The starting design was a nanobody (VHH) modelled against bacterial 5-hydroxyisourate hydrolase, sitting across several of the target's strands and the loops beside them.

Target sequence: MPAKLSTHVLDTMHGRPAAGVALSLYRLDAAPDAWCLLVQTTTNADGRTDAPLLVADALLAGVYEIRFQIGAYFAALGVTSPTPDAPAFLDEVPIRFGISDPTAAYHVPLLATPWSYGTYRGS

Starting nanobody: QLQLVESGGGLVQAGGSLRLSCTASGSGDAMGWFRQGPGKEREFVAVIIWPTGDAMYVDSVKGRFTISRDNAKNTLYLQMNSLKSEDTAVYYCAAESQTPESSEIYWGKGTRVTVSS

This is the structural model for those sequences.
């Protein structure tokens, strides 16, 4: 199994892939609280990215965080109506995880509603 | 292909309880229940993340419905208490199988729940 990091976003409210979700992948630098941006992308029609977020030698041991723009996704569907005075309950959803074996494959999906989210390590 | 078979639907009086089951032919990553009432679109009811057991519910069923799983039997349950006429629907089991290459959502054929007053 080739080394890679991938994700998938499910719109759990509607029971379908969440297409068009903006997301960013960061890796924690050696300095405290220093995050290095590695990838900025958007989910496709299948709720996935067109390529894995990281492959092969780009996958390193470390602490990572994927930040998903879930508030914007549901707002664009008209499910929520955020304003400056009344922000959406979930906006940016961060998923922080560690990679200890950089030769393995990692799949980190997100299931989201406007009010809740869940993640786990897939295969 | 993940096969999903629901059971446990039926006629029940308002205020009563019913337990739905969904047996899967293999493991999903997340499994849940949707329902479709007469003349309505299908709506989310509850989902459980299979590895962790964490659950999410639509607000209208919180406190009345409980989703659970039995890993040994690959079986998903929905315990429905304090049933209301508004809960009348066909209930569908759904499962998501996630791989880096595919995103598939599988649906059962549904089981009918009728809540009479």
């Amino acid at each position: 199994m080739p080394a890679k990091l991938s994700t998938h976003v499910l719109d759990t409210m509607h029971g379908r892939p969440a297409a068009g979700v903006a997301l960013s992948l960061y890796r924690l630098d050696a300095a405290p609280d220093a995050w290095c941006l590695l990838v900025q992308t958007t989910t496709n029609a299948d709720g996935r990215t067109d390529a894995p977020l990281l492959v092969a030698d780009a996958l390193l041991a470390g602490v990572y965080e994927i930040r998903f723009q879930i508030g914007a996704y549901f707002a664009a569907l008209g499910v929520t109506s955020p304003t400056p005075d009344a922000p959406a309950f979930l906006d940016e959803v961060p998923i922080r995880f560690g990679i200890s074996d950089p030769t393995a494959a990692y799949h980190v999906p997100l299931l989201a509603t406007p009010w809740s989210y869940g993640t786990y390590r897939g295969s | 292909q993940l096969q999903l078979v629901e059971s446990g639907g039926g006629l029940v009086q308002a205020g009563g309880s019913l337990r739905l089951s969904c047996t899967a032919s293999g493991s999903g990553d997340a499994m849940g229940w949707f329902r479709q009432g007469p003349g309505k679109e299908r709506e989310f009811v509850a989902v459980i993340i299979w590895p962790t057991g964490d659950a999410m519910y639509v607000d209208s069923v919180k406190g009345r419905f409980t989703i659970s799983r039995d890993n040994a039997k690959n079986t998903l349950y929905l315990q429905m208490n304090s049933l209301k006429s508004e809960d009348t629907a066909v209930y569908y089991c759904a499962a998501e199988s996630q791989t880096p290459e595919s995103s598939e959502i599988y649906w059962g054929k549904g089981t009918r729940v009728t809540v009479s007053s």

Nobody measured binding here: all structures and outcomes came from computational prediction. Numbering runs sequentially along each chain and follows no antibody scheme.

On one side of the interface, the binder's F34, F44 and V47 covered target T12, M13, G15 and T113, while its D29, I49, P51 and M56 lay along the target stretch from S116 to Y120. On the other, the binder's CDR3 loop, from E96 to I105, reached over target H8 and L10, made backbone hydrogen bonds to target R48, and formed a salt bridge from E101 to target K4. Each variant was built on and compared with the current lead, initially this design.

With M56Y, predicted binding was weaker. The binder's methionine had rested against target S116 and Y117, and the tyrosine variant could not be placed with confidence. A rigid ring may fit poorly where a flexible chain had followed the strand.

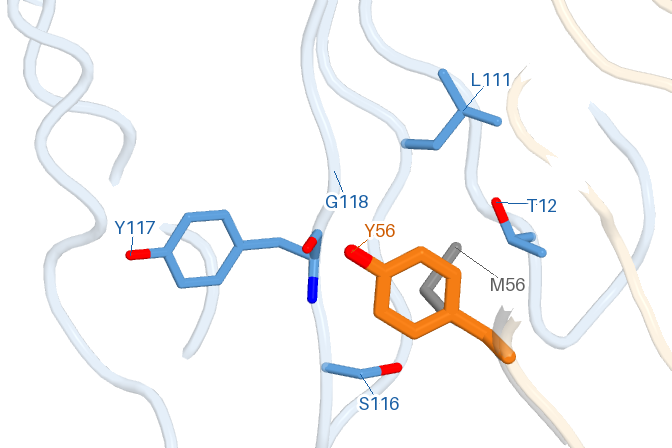
M56Y laid onto the earlier pose near target S116 and Y117, with the old side chain gray, the new one orange and target residues blue. Dashes in these pictures mark polar contacts in a single prediction; the text goes by what most predictions agree on, which may be fewer bonds.

D54Q increased predicted affinity. The aspartate had made no consistent contact with the target, whereas glutamine hydrogen-bonded to the backbone of target Y117. Glutamine is one carbon longer and its amide can donate a hydrogen bond, which probably made that contact possible. Elsewhere, binder F34 picked up target H14, and binder S103 stopped packing against target H8. This variant became the current lead.

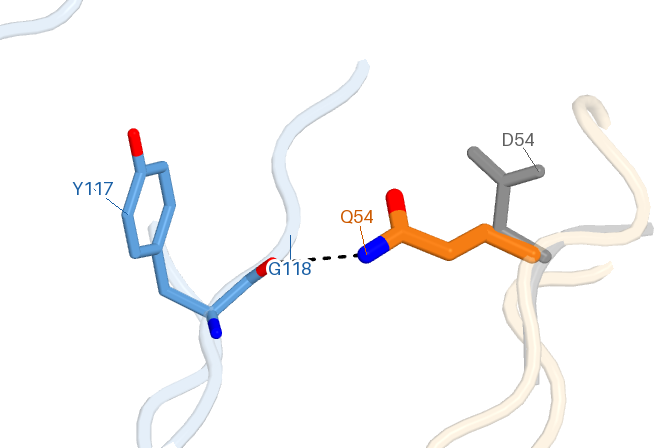
D54Q beside target Y117 and G118.

I49G was expected to hurt badly. The binder's isoleucine had packed against target G118 and Y120, and no reliable pose emerged without it. A target glycine leaves its strand exposed, so a well-fitted hydrophobic side chain from the binder may be needed to cover it.

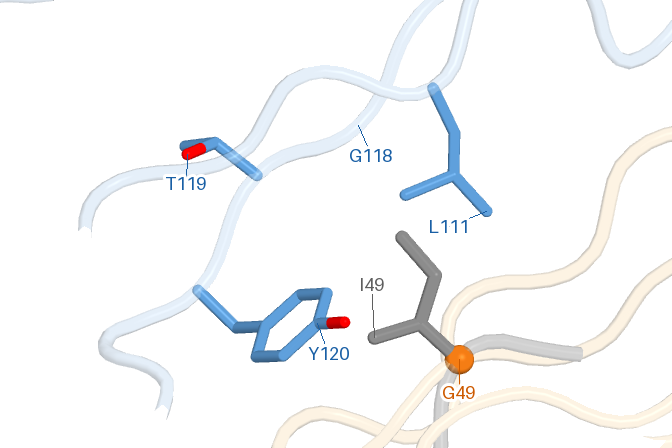
I49G superimposed on the earlier pose, with target L111, G118, T119 and Y120.

Predicted affinity fell sharply with E96R. The binder's glutamate had hydrogen-bonded to target H8 and touched L10, but the arginine variant had no trustworthy placement. A long, positive side chain plausibly sits badly against a leucine, especially with target R16 nearby.

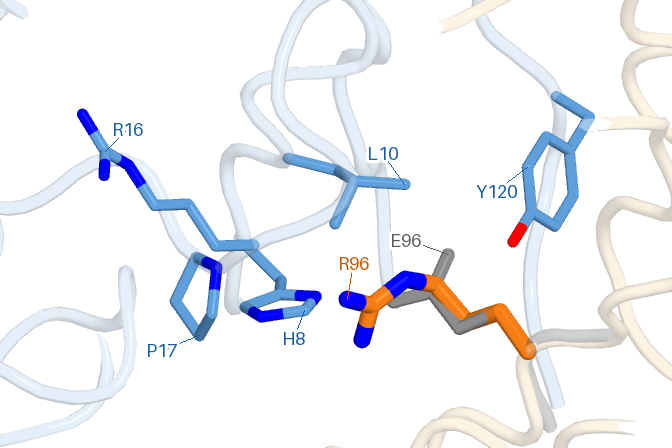
E96R laid onto the earlier pose among target H8, L10 and R16.

M56L was expected to be a weaker binder. Leucine kept the contact with target Y117 but lost the one with S116. Although similarly hydrophobic, it is shorter than methionine and branched, and it apparently could not span both residues.

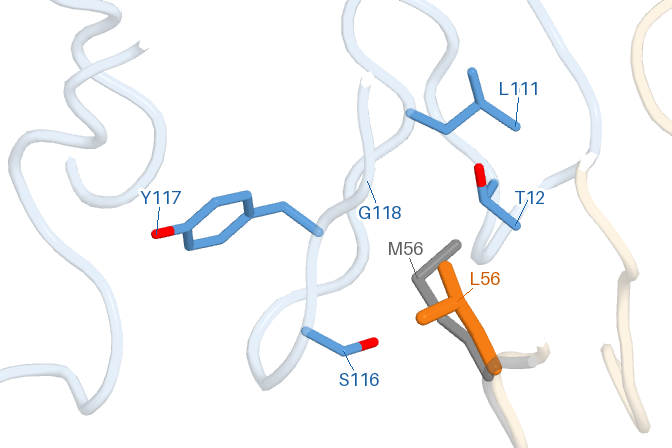
M56L near target L111, S116 and Y117.

T99I made predicted binding much weaker. Binder T99 had formed a backbone hydrogen bond to target R48, and with isoleucine the pose became uncertain. Isoleucine retains the same backbone groups, so that contact alone did not explain the result.

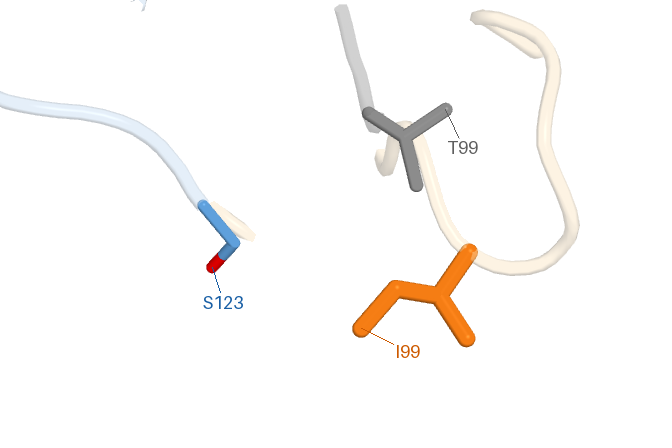
T99I overlaid on the earlier pose, with target S123.

T99Y also brought a large decrease in predicted affinity, again without a dependable pose. Since two differently shaped replacements fared alike, threonine's small size or its hydroxyl may have supported the loop shape that reached target R48.

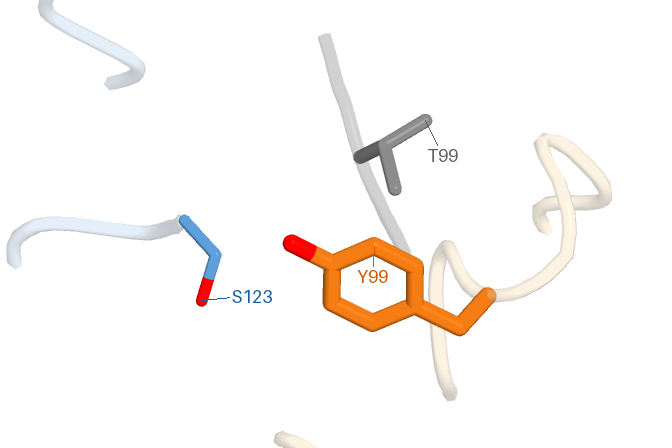
T99Y laid onto the earlier pose near target S123.

S102G was expected to be a far weaker binder. This serine had supplied another of the binder's backbone hydrogen bonds to target R48, and the glycine variant found no convincing position. Glycine allows many more backbone conformations, which may have loosened the loop.

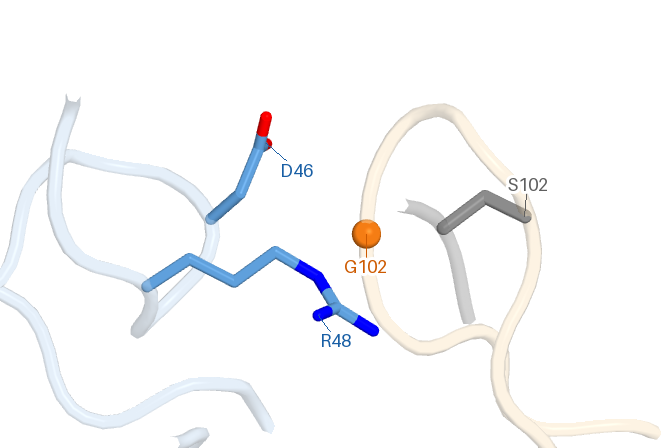
S102G superimposed on the earlier pose beside target D46 and R48.

For M56F, predicted binding was much weaker. Methionine's packing against target S116 and Y117 gave way to an unresolved pose. Taken with tyrosine and leucine, this suggested that the site suited a slender, flexible chain and that hydrophobicity alone was not enough.

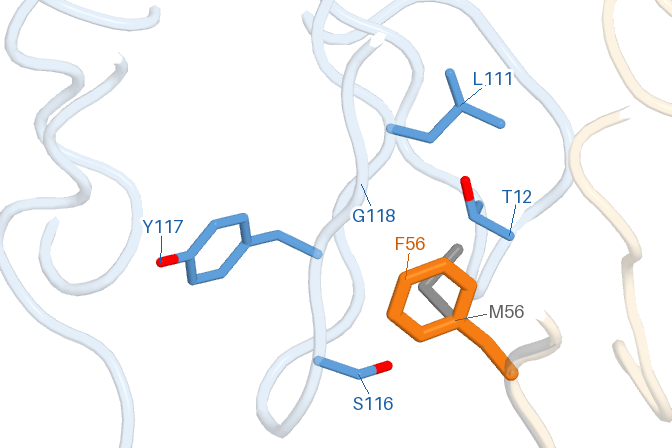
M56F overlaid on the earlier pose, with target T12, L111, S116 and Y117.

D29F decreased predicted affinity steeply. The binder's aspartate had leaned on target Y120. Phenylalanine can in principle stack with tyrosine, but this complex could not be modelled with confidence, perhaps because the binder's loop depended on aspartate's size or charge.

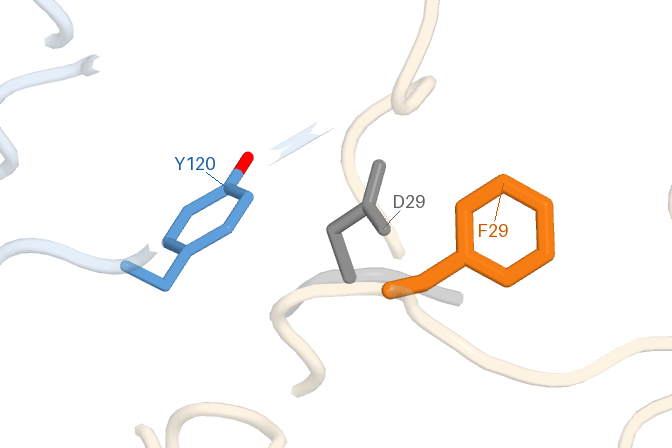
D29F next to target Y120.

I49F was expected to hurt severely. Where isoleucine had covered target G118 and Y120, phenylalanine left the binding arrangement uncertain. Both removing and enlarging this side chain had been costly, which pointed to a need for a close match in shape.

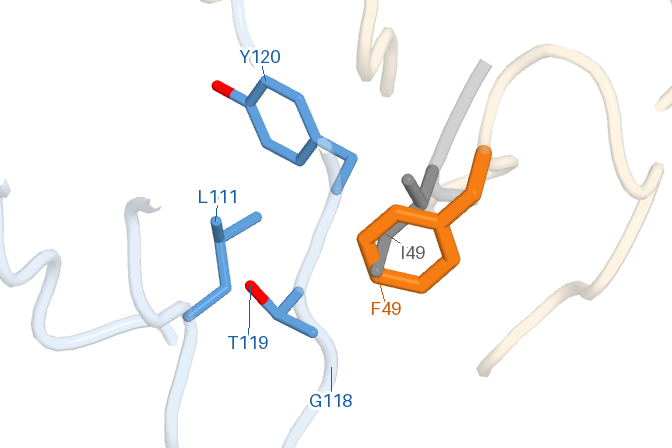
I49F with target L111, G118 and Y120.

Predicted binding weakened with D29S. Serine still touched target Y120, but three of the current lead's contacts disappeared elsewhere: binder F34 against target H14, the hydrogen bond from binder Q98 to target Y120, and the backbone bond from binder T99 to target R48. Aspartate may therefore have mattered indirectly, by influencing how the nanobody sat.

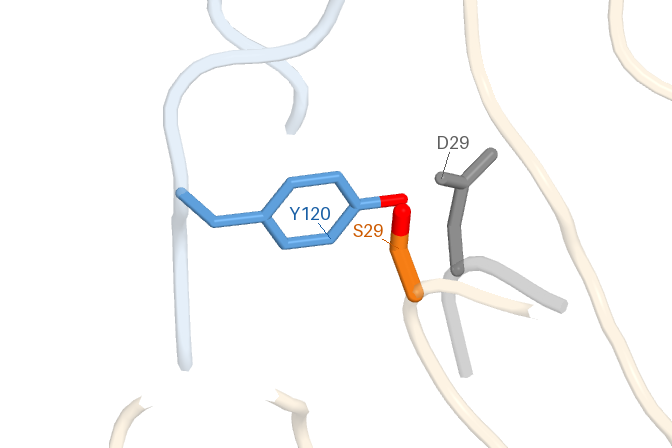
D29S beside target Y120.

E96F produced a large increase in predicted affinity. Phenylalanine gave up glutamate's hydrogen bond to target H8, kept the contact with L10 and added one with G15. The likely reason was that this patch preferred a nonpolar cover to a charge of either sign, which also fitted the arginine result.

The surrounding contacts shifted too. Binder T99 gained a backbone hydrogen bond to target H8, and binder S103 settled against target D46. Meanwhile, binder Q98 lost its bond to target Y120, and binder T99 and S102 lost theirs to target R48, so those particular bonds were evidently dispensable. The current lead became D54Q/E96F.

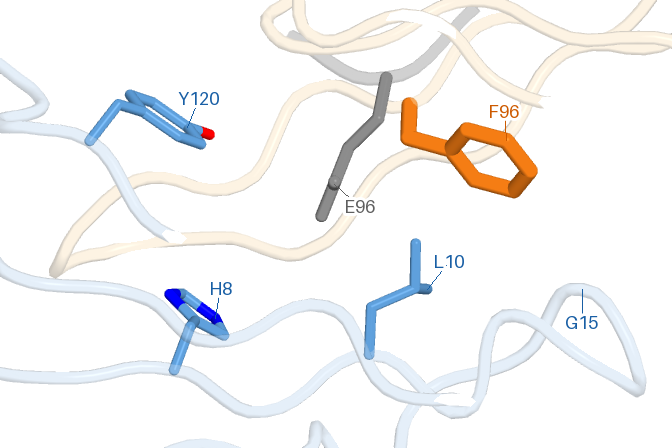
E96F among target H8, L10, G15 and Y120.

Q98L was expected to help. In the current lead, the binder's glutamine only packed against target H8. Leucine touched target H8, L10 and L111 and made a backbone hydrogen bond to H107, probably extending the hydrophobic patch next to binder F96. Binder P51 came against target Y120, and binder E101 and S103 gained backbone bonds to target R48 and D46, respectively. D54Q/E96F/Q98L was carried forward as the current lead.

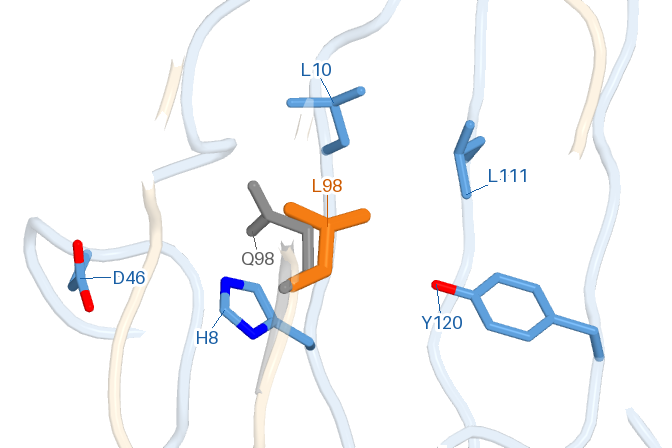
Q98L with target H8, L10 and L111.

At the same position, L98H made predicted binding far weaker. Histidine still reached target H8 and L10, but lost L111 and the backbone bond to H107. Binder S103 also lost its backbone bond to target D46. Like glutamine, histidine is polar, and it seemed a poorer partner for the two target leucines, so L98 stayed.

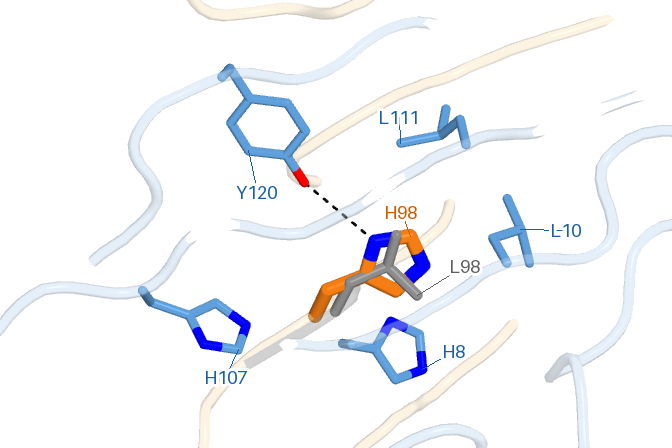
L98H near target H8, L10, H107 and L111.

P100A left predicted affinity about the same. The binder's proline had packed against target H107 and S123, with a backbone bond to R48. Alanine kept the R48 bond and H107 packing and added backbone bonds to H107 and S123, possibly helped by the amide hydrogen that proline lacks. Other contacts appeared, including binder I49 against target L111, but binder E101 and S103 lost their backbone bonds to target R48 and D46. Gains and losses seemed to cancel, and proline was retained.

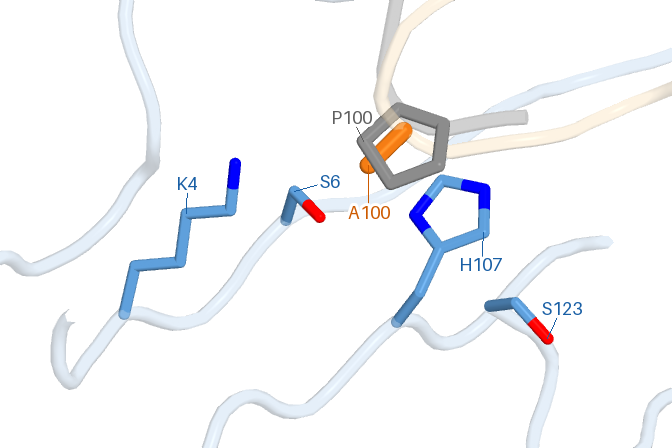
P100A with target K4, S6, H107 and S123.

S103L was expected to make little difference. Leucine kept the backbone bond to target D46 but packed against target L10 and P17 instead of D46. Binder D29 gained a hydrogen bond to target Y120, and binder L98 reached target P109. However, binder I105 came away from target R16 and P17, and binder W107 from target G15. The larger side chain appeared to gain contact at its neighbours' expense, and the substitution was not kept.

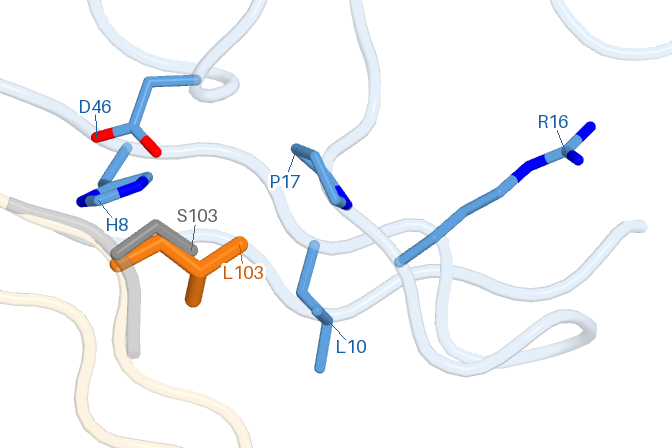
S103L near target L10, P17 and D46.

Predicted affinity decreased with I105W. Tryptophan preserved isoleucine's contacts with target R16 and P17 and added L10. Binder I49 also reached target L111, while binder S103 traded its packing against target D46 for hydrogen bonds. These contacts did not account for the decrease.

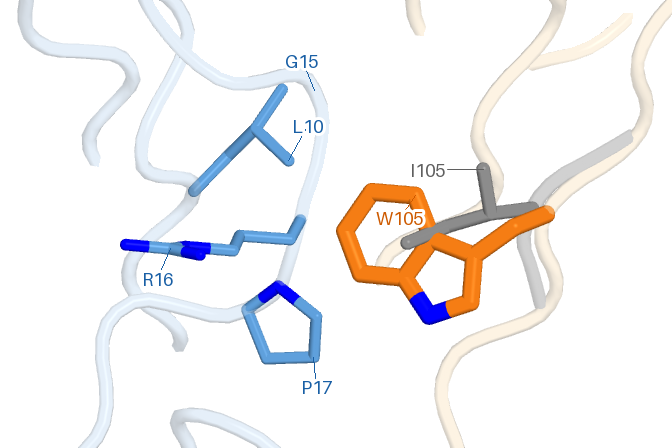
I105W beside target L10, G15, R16 and P17.

The best design overall was D54Q/E96F/Q98L. It had a confidently modelled interface and was expected to be a much stronger binder than the starting nanobody.

Final sequence: QLQLVESGGGLVQAGGSLRLSCTASGSGDAMGWFRQGPGKEREFVAVIIWPTGQAMYVDSVKGRFTISRDNAKNTLYLQMNSLKSEDTAVYYCAAFSLTPESSEIYWGKGTRVTVSS

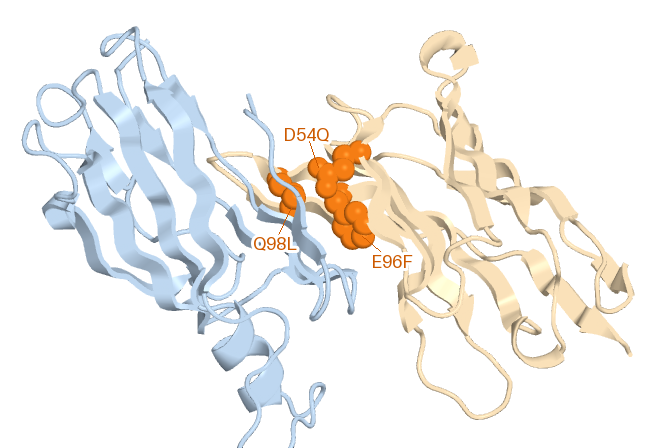
The whole final complex, with the target pale blue, the binder pale orange and the side chains of D54Q/E96F/Q98L as orange spheres.

For this target, the predictions favored nonpolar side chains over the patch around target L10: phenylalanine at binder position 96, reaching target G15, and leucine at 98, reaching target H8 and L111. Along target S116 to Y120, they favored a medium-sized isoleucine at binder 49, a flexible methionine at 56, an aspartate at 29, and a glutamine at 54 that could hydrogen-bond to the target backbone. The binder's CDR3 backbone bonded to target H8, D46, R48 and H107, and that loop did best with small polar residues kept at 99 and 102. Binder F34, F44, V47 and the E101 salt bridge to target K4 also formed part of the interface, though none was varied.

Alanine at binder 100 and leucine at 103 were tolerated without a predicted gain. The predictions argued against a charge at binder 96, polar residues at 98, rings or branching at 56, glycine or phenylalanine at 49, serine or phenylalanine at 29, bulkier residues at 99 or 105, and glycine at 102.